The target is a MarR family transcriptional regulator from Eubacteriales Family XII. Incertae Sedis.

Target sequence: MEPKKEVLNHLLVVMFNQILNIEEKALKKGPYKNLTLGELHVIEAIGYDATLTMSTIATKLDVTVGTLTIAMNNLVKKGYVSRVRSETDRRVVLICLTDLGQEAFMHHSAFHKEMINFTLSVLNPEEGDVLIRALEKMTAYFNQKYLE

Starting nanobody, numbered sequentially along the chain: QVQLVESGGGLVQAGGSLRLACIASGRTSSLYAMAWFRQAPGKEREFVAAIGLILGLTYYGESVKGRFTISRDNAKNTVYLQMNRLKPEDTAVYFCAAMRDYTYDYSDPSKYDFWGQGTQVTVSS

Co-folded model of the target and the binder:
Amino acid sequence: MEPKKEVLNHLLVVMFNQILNIEEKALKKGPYKNLTLGELHVIEAIGYDATLTMSTIATKLDVTVGTLTIAMNNLVKKGYVSRVRSETDRRVVLICLTDLGQEAFMHHSAFHKEMINFTLSVLNPEEGDVLIRALEKMTAYFNQKYLE
Amino acid sequence: QVQLVESGGGLVQAGGSLRLACIASGRTSSLYAMAWFRQAPGKEREFVAAIGLILGLTYYGESVKGRFTISRDNAKNTVYLQMNRLKPEDTAVYFCAAMRDYTYDYSDPSKYDFWGQGTQVTVSS
């Protein structure tokens, strides 16, 4: 493996694992300890003020509706999520956050904002601009690949 | 409702140290950052230091960087400002502030929702 590719492989794996660990530690230290990271990401995908179908949320998370159902049942049990029936089609179940779910959403949003401030504080402006451009290119490539 | 109470101010000789404390009470679980600002007579409030309450990341004004340290004790809902190598120009009323609605700009006083009444710090030569 070329030295550049070996370094990049190491940095990507280590950084992703570090970010996940920081997220998990912040969750366990905060007021929403009974949530898993996966459940937090479902809360994020639902959104603060949105009312969405299961299929819409599953598409956002790139999982099957079947997989999402387990997490959603737990979130309803824990009091973070409500199910409501569509007014236009009673067979359609819509998903939204409860007040507790909105609180968890806001807490996790604040975590991301604090982490971004940390990232920017360790980079000079030129490094920040390069990082943004690189991430934009990689994100666009991955999105194009998945939409094929 | 959040209340902030500062303590630890006083008179100190130049080169000395003081430690300020800010105790938060009330609905403190909704706070996302706390900060210290200072105001000398006839001057605008100046940002001193801030700390994020989720990750503990710290931010300092240029005039105090390297001399002052902000820290927190989550168990006591208390934020501290350790002030070392104090100078006469550090003389001011020091205010504790807290942010409920998170923003990226920790140095802007208009972004802080709750304020203490202030504690006087006087540095003599």

All structures and effects on binding here come from computational prediction, and are plausible estimates rather than measurements.

Predicted affinity following L57F/S110N turns out higher than that of the starting design. In the binder's CDR2 loop, F57 keeps the leucine's backbone hydrogen bond to target E114 and its packing against E114 and F118, while binder Y59 gains a hydrogen bond to the F118 backbone. Binder position 110, in CDR3, makes no lasting contact before or after. An aromatic ring may suit target F118 better, though the two swaps are not tested separately. Both are carried forward.

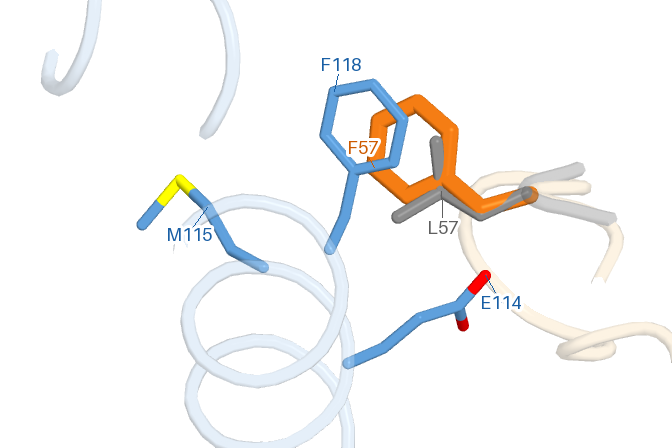
L57F beside target E114, M115 and F118, with the old side chain gray, the new one orange and target residues blue. In every panel, a dashed line is a polar contact in that particular model; a bond that most other predictions lack is treated as absent in the text.

With Y32I/Y59W in place, the binder is predicted to fall far short of the best design so far. Binder Y32, in CDR1, rests on target H107 and A110, and Y59 lies against F118 and S121. The candidate cannot be placed reliably on the target, so its new contacts are unknown. Tryptophan is larger than tyrosine and lacks its hydroxyl, which could cost the bond to F118.

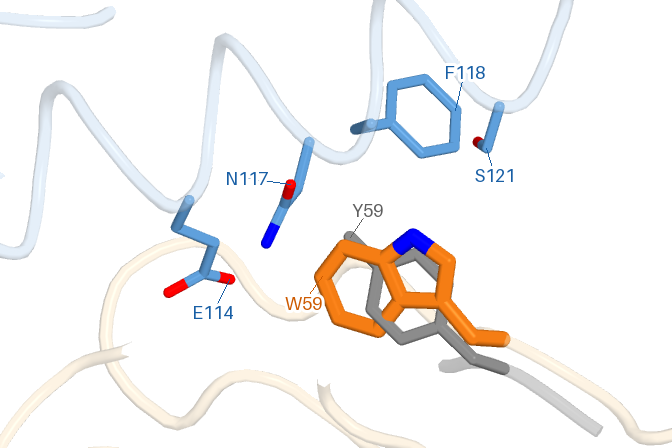
Y59W with target E114, N117, F118 and S121.

R27Y/Y104T: a worse binder, by prediction. In CDR3, Y104 spans target K113, I116 and N117, whereas threonine reaches only N117, and binder Y102 loses its backbone hydrogen bond to K113. In CDR1, R27 grazes target E103 and its replacement finds no regular partner. Threonine is probably too short to cover this stretch of helix.

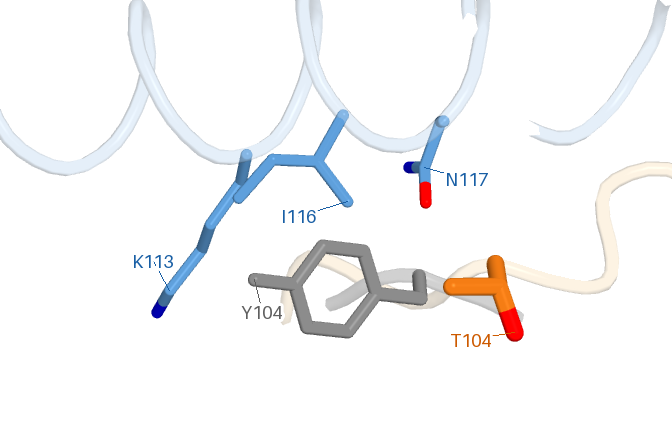
Y104T with target K113, I116 and N117.

Once I54L/Y102K is in the sequence, affinity is expected to be far lower. Binder I54 sits against target H107, A110 and F111, with a backbone hydrogen bond to E114, and Y102 covers A110, K113 and E114. No dependable arrangement emerges after the swaps. Lysine removes a ring and would bring positive charge near target K113, but the reshaped side chain at 54 may also contribute.

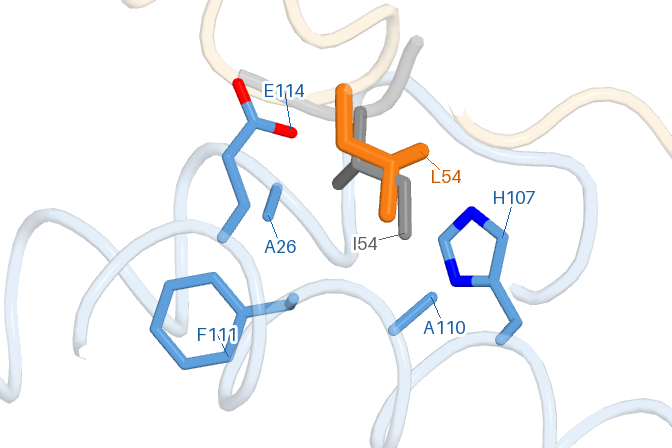
I54L with target A26, H107, A110, F111 and E114.

Computed affinity following D101S/Y106F turns out lower. Both swaps lie in CDR3: serine gives up the aspartate's glancing contacts with target M106 and K113, and phenylalanine only brushes N117, where tyrosine packs. Binder Y59 also loses its bond to target F118 and its contact with S121. A new salt bridge from binder R27 to target E103 apparently does not make up for these losses.

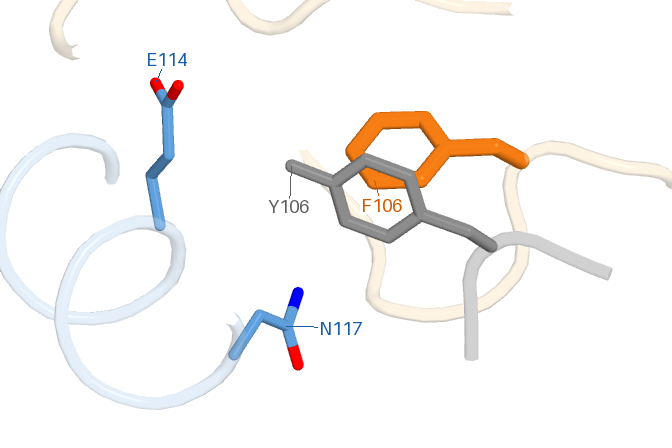
Y106F with target E114 and N117.

With L53R/F57I in place, the modelled binder underperforms the best design so far by a wide margin. Before the swaps, L53 in CDR2 just reaches target E114, and F57 packs against E114 and F118. Afterwards the binding mode is uncertain. Branched isoleucine may be a poor substitute for a flat ring, or arginine may unsettle a largely nonpolar loop.

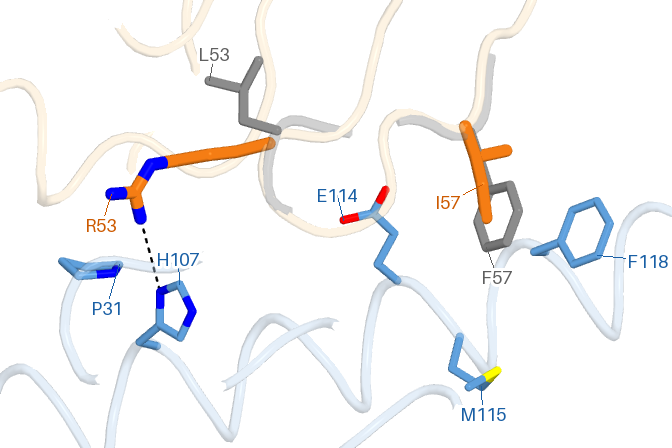
L53R/F57I with target P31, H107, E114, M115 and F118.

G52K/Y104S: a much worse binder in the prediction. Binder G52 lies at the fringe of target E114, just ahead of the CDR2 residues whose backbone bonds to that glutamate, while Y104 covers K113, I116 and N117. The candidate has no trustworthy placement. Lysine plausibly crowds the loop, and serine offers little of the tyrosine's surface.

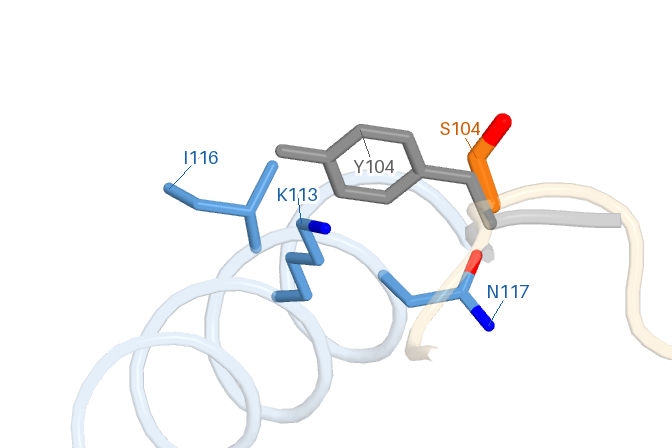
Y104S laid onto the earlier design's pose, with target K113, I116 and N117.

Once F57K/Y102N is in the sequence, predicted affinity drops steeply. The swaps remove two rings from the same target helix, F57 from E114 and F118, and Y102 from A110, K113 and E114. New contacts cannot be assigned, but a flexible cation and a small amide seem unlikely to replace that broad packing.

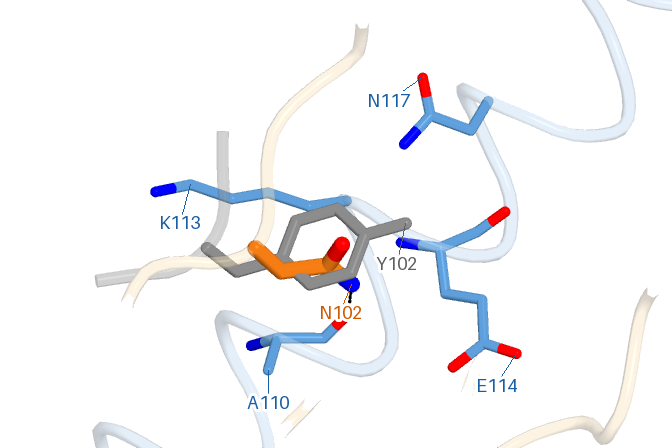
Y102N with target A110, K113, E114 and N117.

Modelled affinity following Y102R/Y104I turns out far lower. Both CDR3 tyrosines lie against target K113, with Y102 extending to A110 and E114, and Y104 to I116 and N117. Without them no convincing complex forms. Aromatic faces can pack along a lysine's hydrocarbon stem, whereas arginine may be repelled by its charge and isoleucine has less reach.

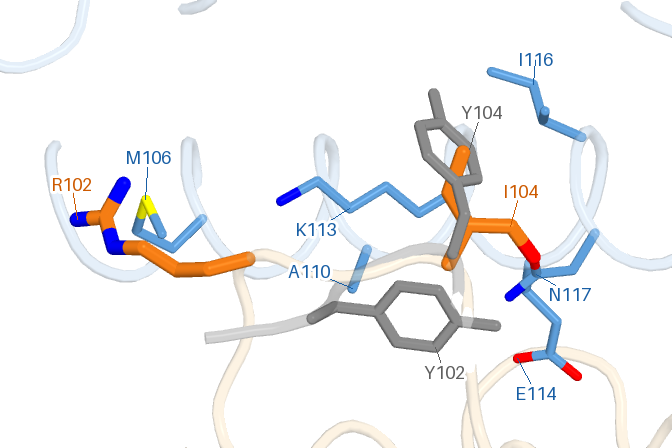
Y102R/Y104I with target M106, A110, K113, E114, I116 and N117.

With G52L/Y102P in place, the binder is expected to trail the best design so far badly. Its position on the target is unresolved. Leucine adds bulk where glycine skirts target E114. Proline removes the ring lying over A110, K113 and E114, and constrains a backbone that bonds to K113. Either swap could distort its loop.

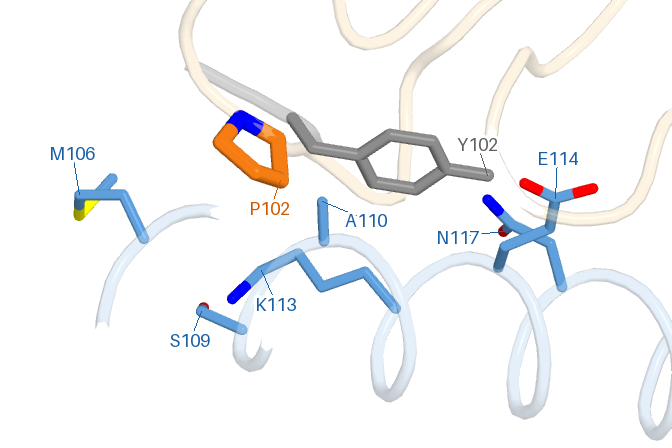
Y102P with nearby target residues, including A110, K113, E114 and N117.

G52S/F57Y: a far weaker binder, as computed. The additions are modest, a small side chain near target E114 and a hydroxyl on the ring that meets E114 and F118, yet no reliable structure remains to explain the loss. Every replacement of binder G52 has accompanied a large drop, suggesting a need for glycine's size or flexibility, although each comes with a second swap.

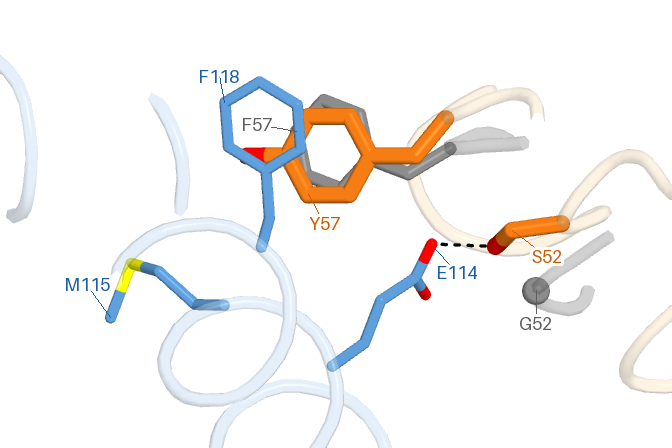
G52S/F57Y with target E114, M115 and F118.

Once L53D/D101S is in the sequence, affinity is predicted to be much lower. The original residues make only faint contacts, L53 with target E114 and D101 with M106 and K113, but the candidate finds no settled orientation. Since the earlier D101S candidate keeps a defined interface, suspicion falls on L53D, which would put a negative charge near E114.

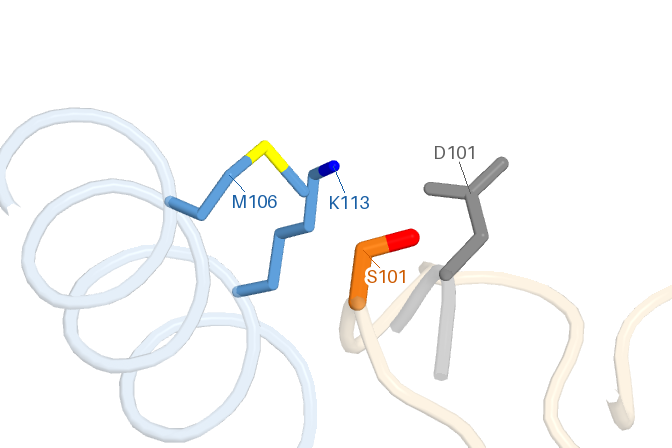
D101S with target M106 and K113.

Predicted affinity following Y32P/Y106G turns out higher. Both positions give up contact: proline only skims target A110 and E114, where tyrosine packs on H107 and A110, and glycine lets go of N117. Binder Y59 also loses its bond to target F118 and its packing on S121. In exchange, binder R27 forms a salt bridge with target E103, L55 reaches F118, and F57 reaches N117. Removing two bulky side chains may let CDR2 settle more closely on the helix. Both swaps are kept.

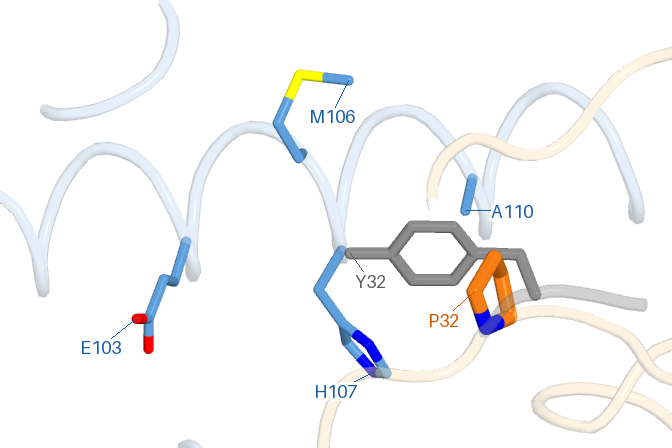
Y32P with target E103, M106, H107 and A110.

With F57H/Y104E in place, the binder is computed to fall far below the new best design so far. Histidine adds a hydrogen bond to target E114 but loses the phenylalanine's packing on N117 and S121. Glutamate abandons target K113 and I116 and the backbone bond to N117, which it now scarcely meets. Binder L55 slips off F118 and Y102 loses its bond to K113, although Y59 gains one to N117. The new polar contacts appear to be a poor trade for the lost packing.

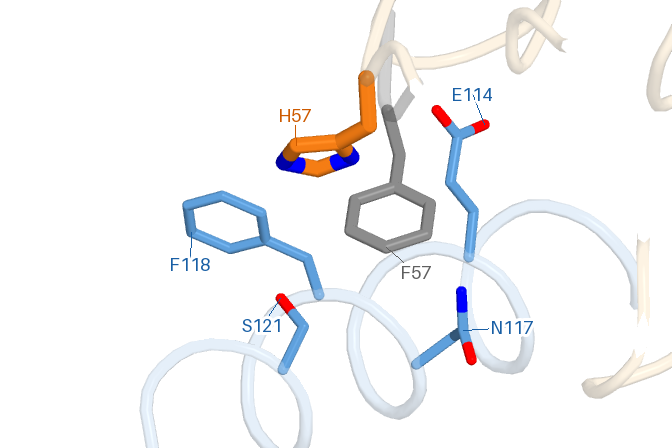
F57H with target E114, N117, F118 and S121.

S29A/I54L: a worse binder, according to the prediction. Alanine in CDR1 rests on target P31 just as serine does, and leucine keeps the isoleucine's contacts with H107, A110 and F111 and its backbone bond to E114. The contacts therefore do not explain the decline. Because the interface survives I54L here, Y102K looks the likelier cause of the larger loss with I54L/Y102K.

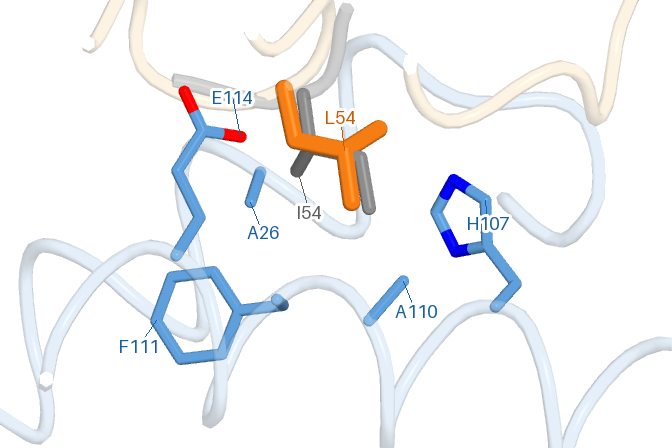
I54L beside target A26, H107, A110, F111 and E114.

Once Y102L/Y104E is in the sequence, expected affinity is far lower. Together the two tyrosines cover target A110, K113, E114 and I116 and hydrogen bond to K113 and N117. Their replacements yield no credible docked structure. It seems that neither a smaller hydrophobic side chain at 102 nor a charge opposite to K113 at 104 can compensate for losing both rings.

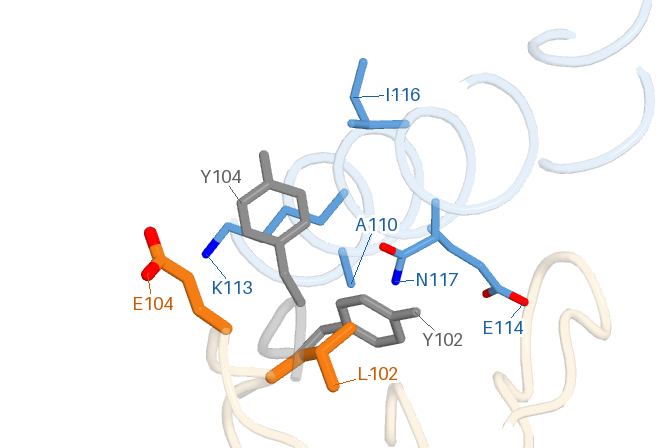
Y102L/Y104E laid onto the earlier design's pose, with target A110, K113, E114, I116 and N117.

Computed affinity following P32Y/F57L turns out much lower. Both swaps restore starting residues. Tyrosine packs on target A110, which proline only skims, while leucine keeps the backbone bond to E114 but packs on F118 alone. The salt bridge from binder R27 to target E103 and the contact from L55 to F118 disappear, though Y59 picks up F118 and S121, and Y104 picks up N117. The result fits a preference for phenylalanine at 57, a compact residue at 32, or both.

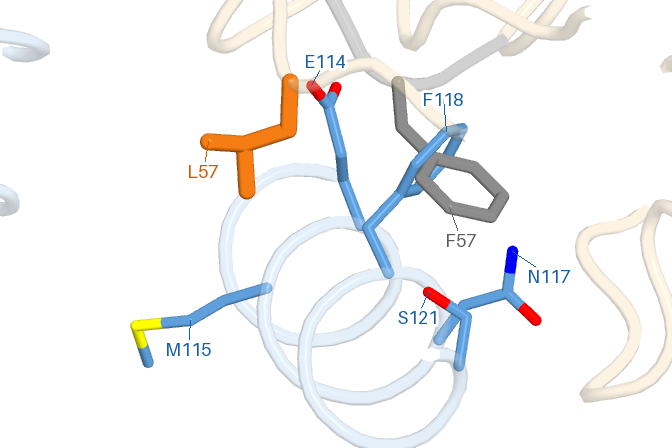
F57L with target E114, M115, N117, F118 and S121.

With R27H/P32T in place, the binder is predicted to outperform the best design so far. Histidine replaces the arginine's salt bridge to target E103 with a hydrogen bond and packing, and threonine sits against A110, which proline hardly reaches. A closer fit of CDR1 may be worth more here than an ion pair, though neither swap can be credited alone. Both are retained.

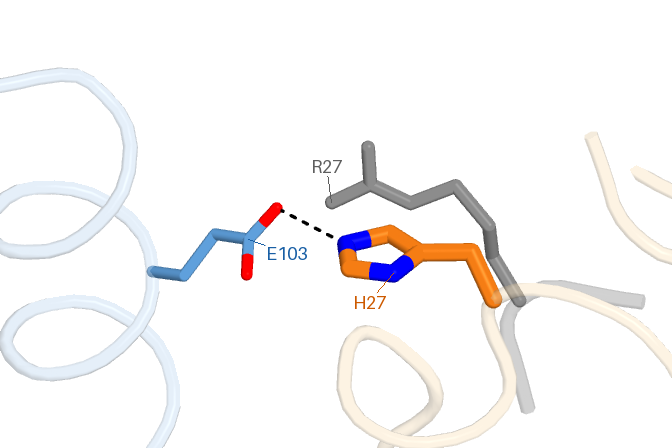
R27H with target E103.

This candidate is the best overall, differing from the start by R27H/Y32T/L57F/Y106G/S110N. It is predicted to bind far better than the starting nanobody, with moderate confidence in the modelled interface.

Final sequence: QVQLVESGGGLVQAGGSLRLACIASGHTSSLTAMAWFRQAPGKEREFVAAIGLILGFTYYGESVKGRFTISRDNAKNTVYLQMNRLKPEDTAVYFCAAMRDYTYDGSDPNKYDFWGQGTQVTVSS

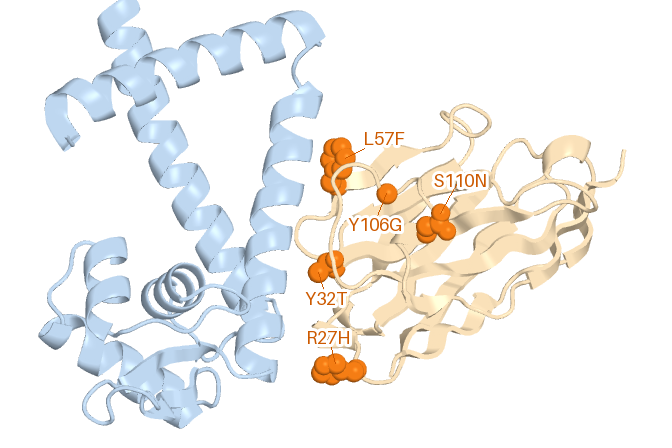
The whole final complex, with the target pale blue, the binder pale orange and side chains that differ from the start as orange spheres.

The predictions favor a binder that covers the target's helical face from E103 to S121 with nonpolar and aromatic side chains, arranged around backbone hydrogen bonds to E114. CDR2 supplies those bonds from positions 54 to 57. Its preferred side chains are isoleucine at 54 against target H107, A110 and F111, leucine at 55 against F111, M115 and F118, and phenylalanine at 57 extending to N117, F118 and S121. Binder L55 and G56 are never varied, so their importance is inferred from contacts alone.

In CDR3, the predictions favor tyrosines at 102 and 104, which pack around target K113 and hydrogen bond to N117. Binder D101 supports them in the final design, resting on target M106 and forming a salt bridge with K113. Toward the edges, the best combination has histidine at 27 against target E103, serine at 29 against P31, a compact threonine at 32 against A110, and glycine at binder position 106.

The changes to avoid, as far as paired swaps can show, are adding a side chain at binder position 52, placing a charge at 53, and replacing F57, Y102 or Y104. Although target K113 and E114 sit at the center of the site, candidates that trade a ring for an opposite charge fare much worse in the predictions, which favor keeping aromatic packing around both residues.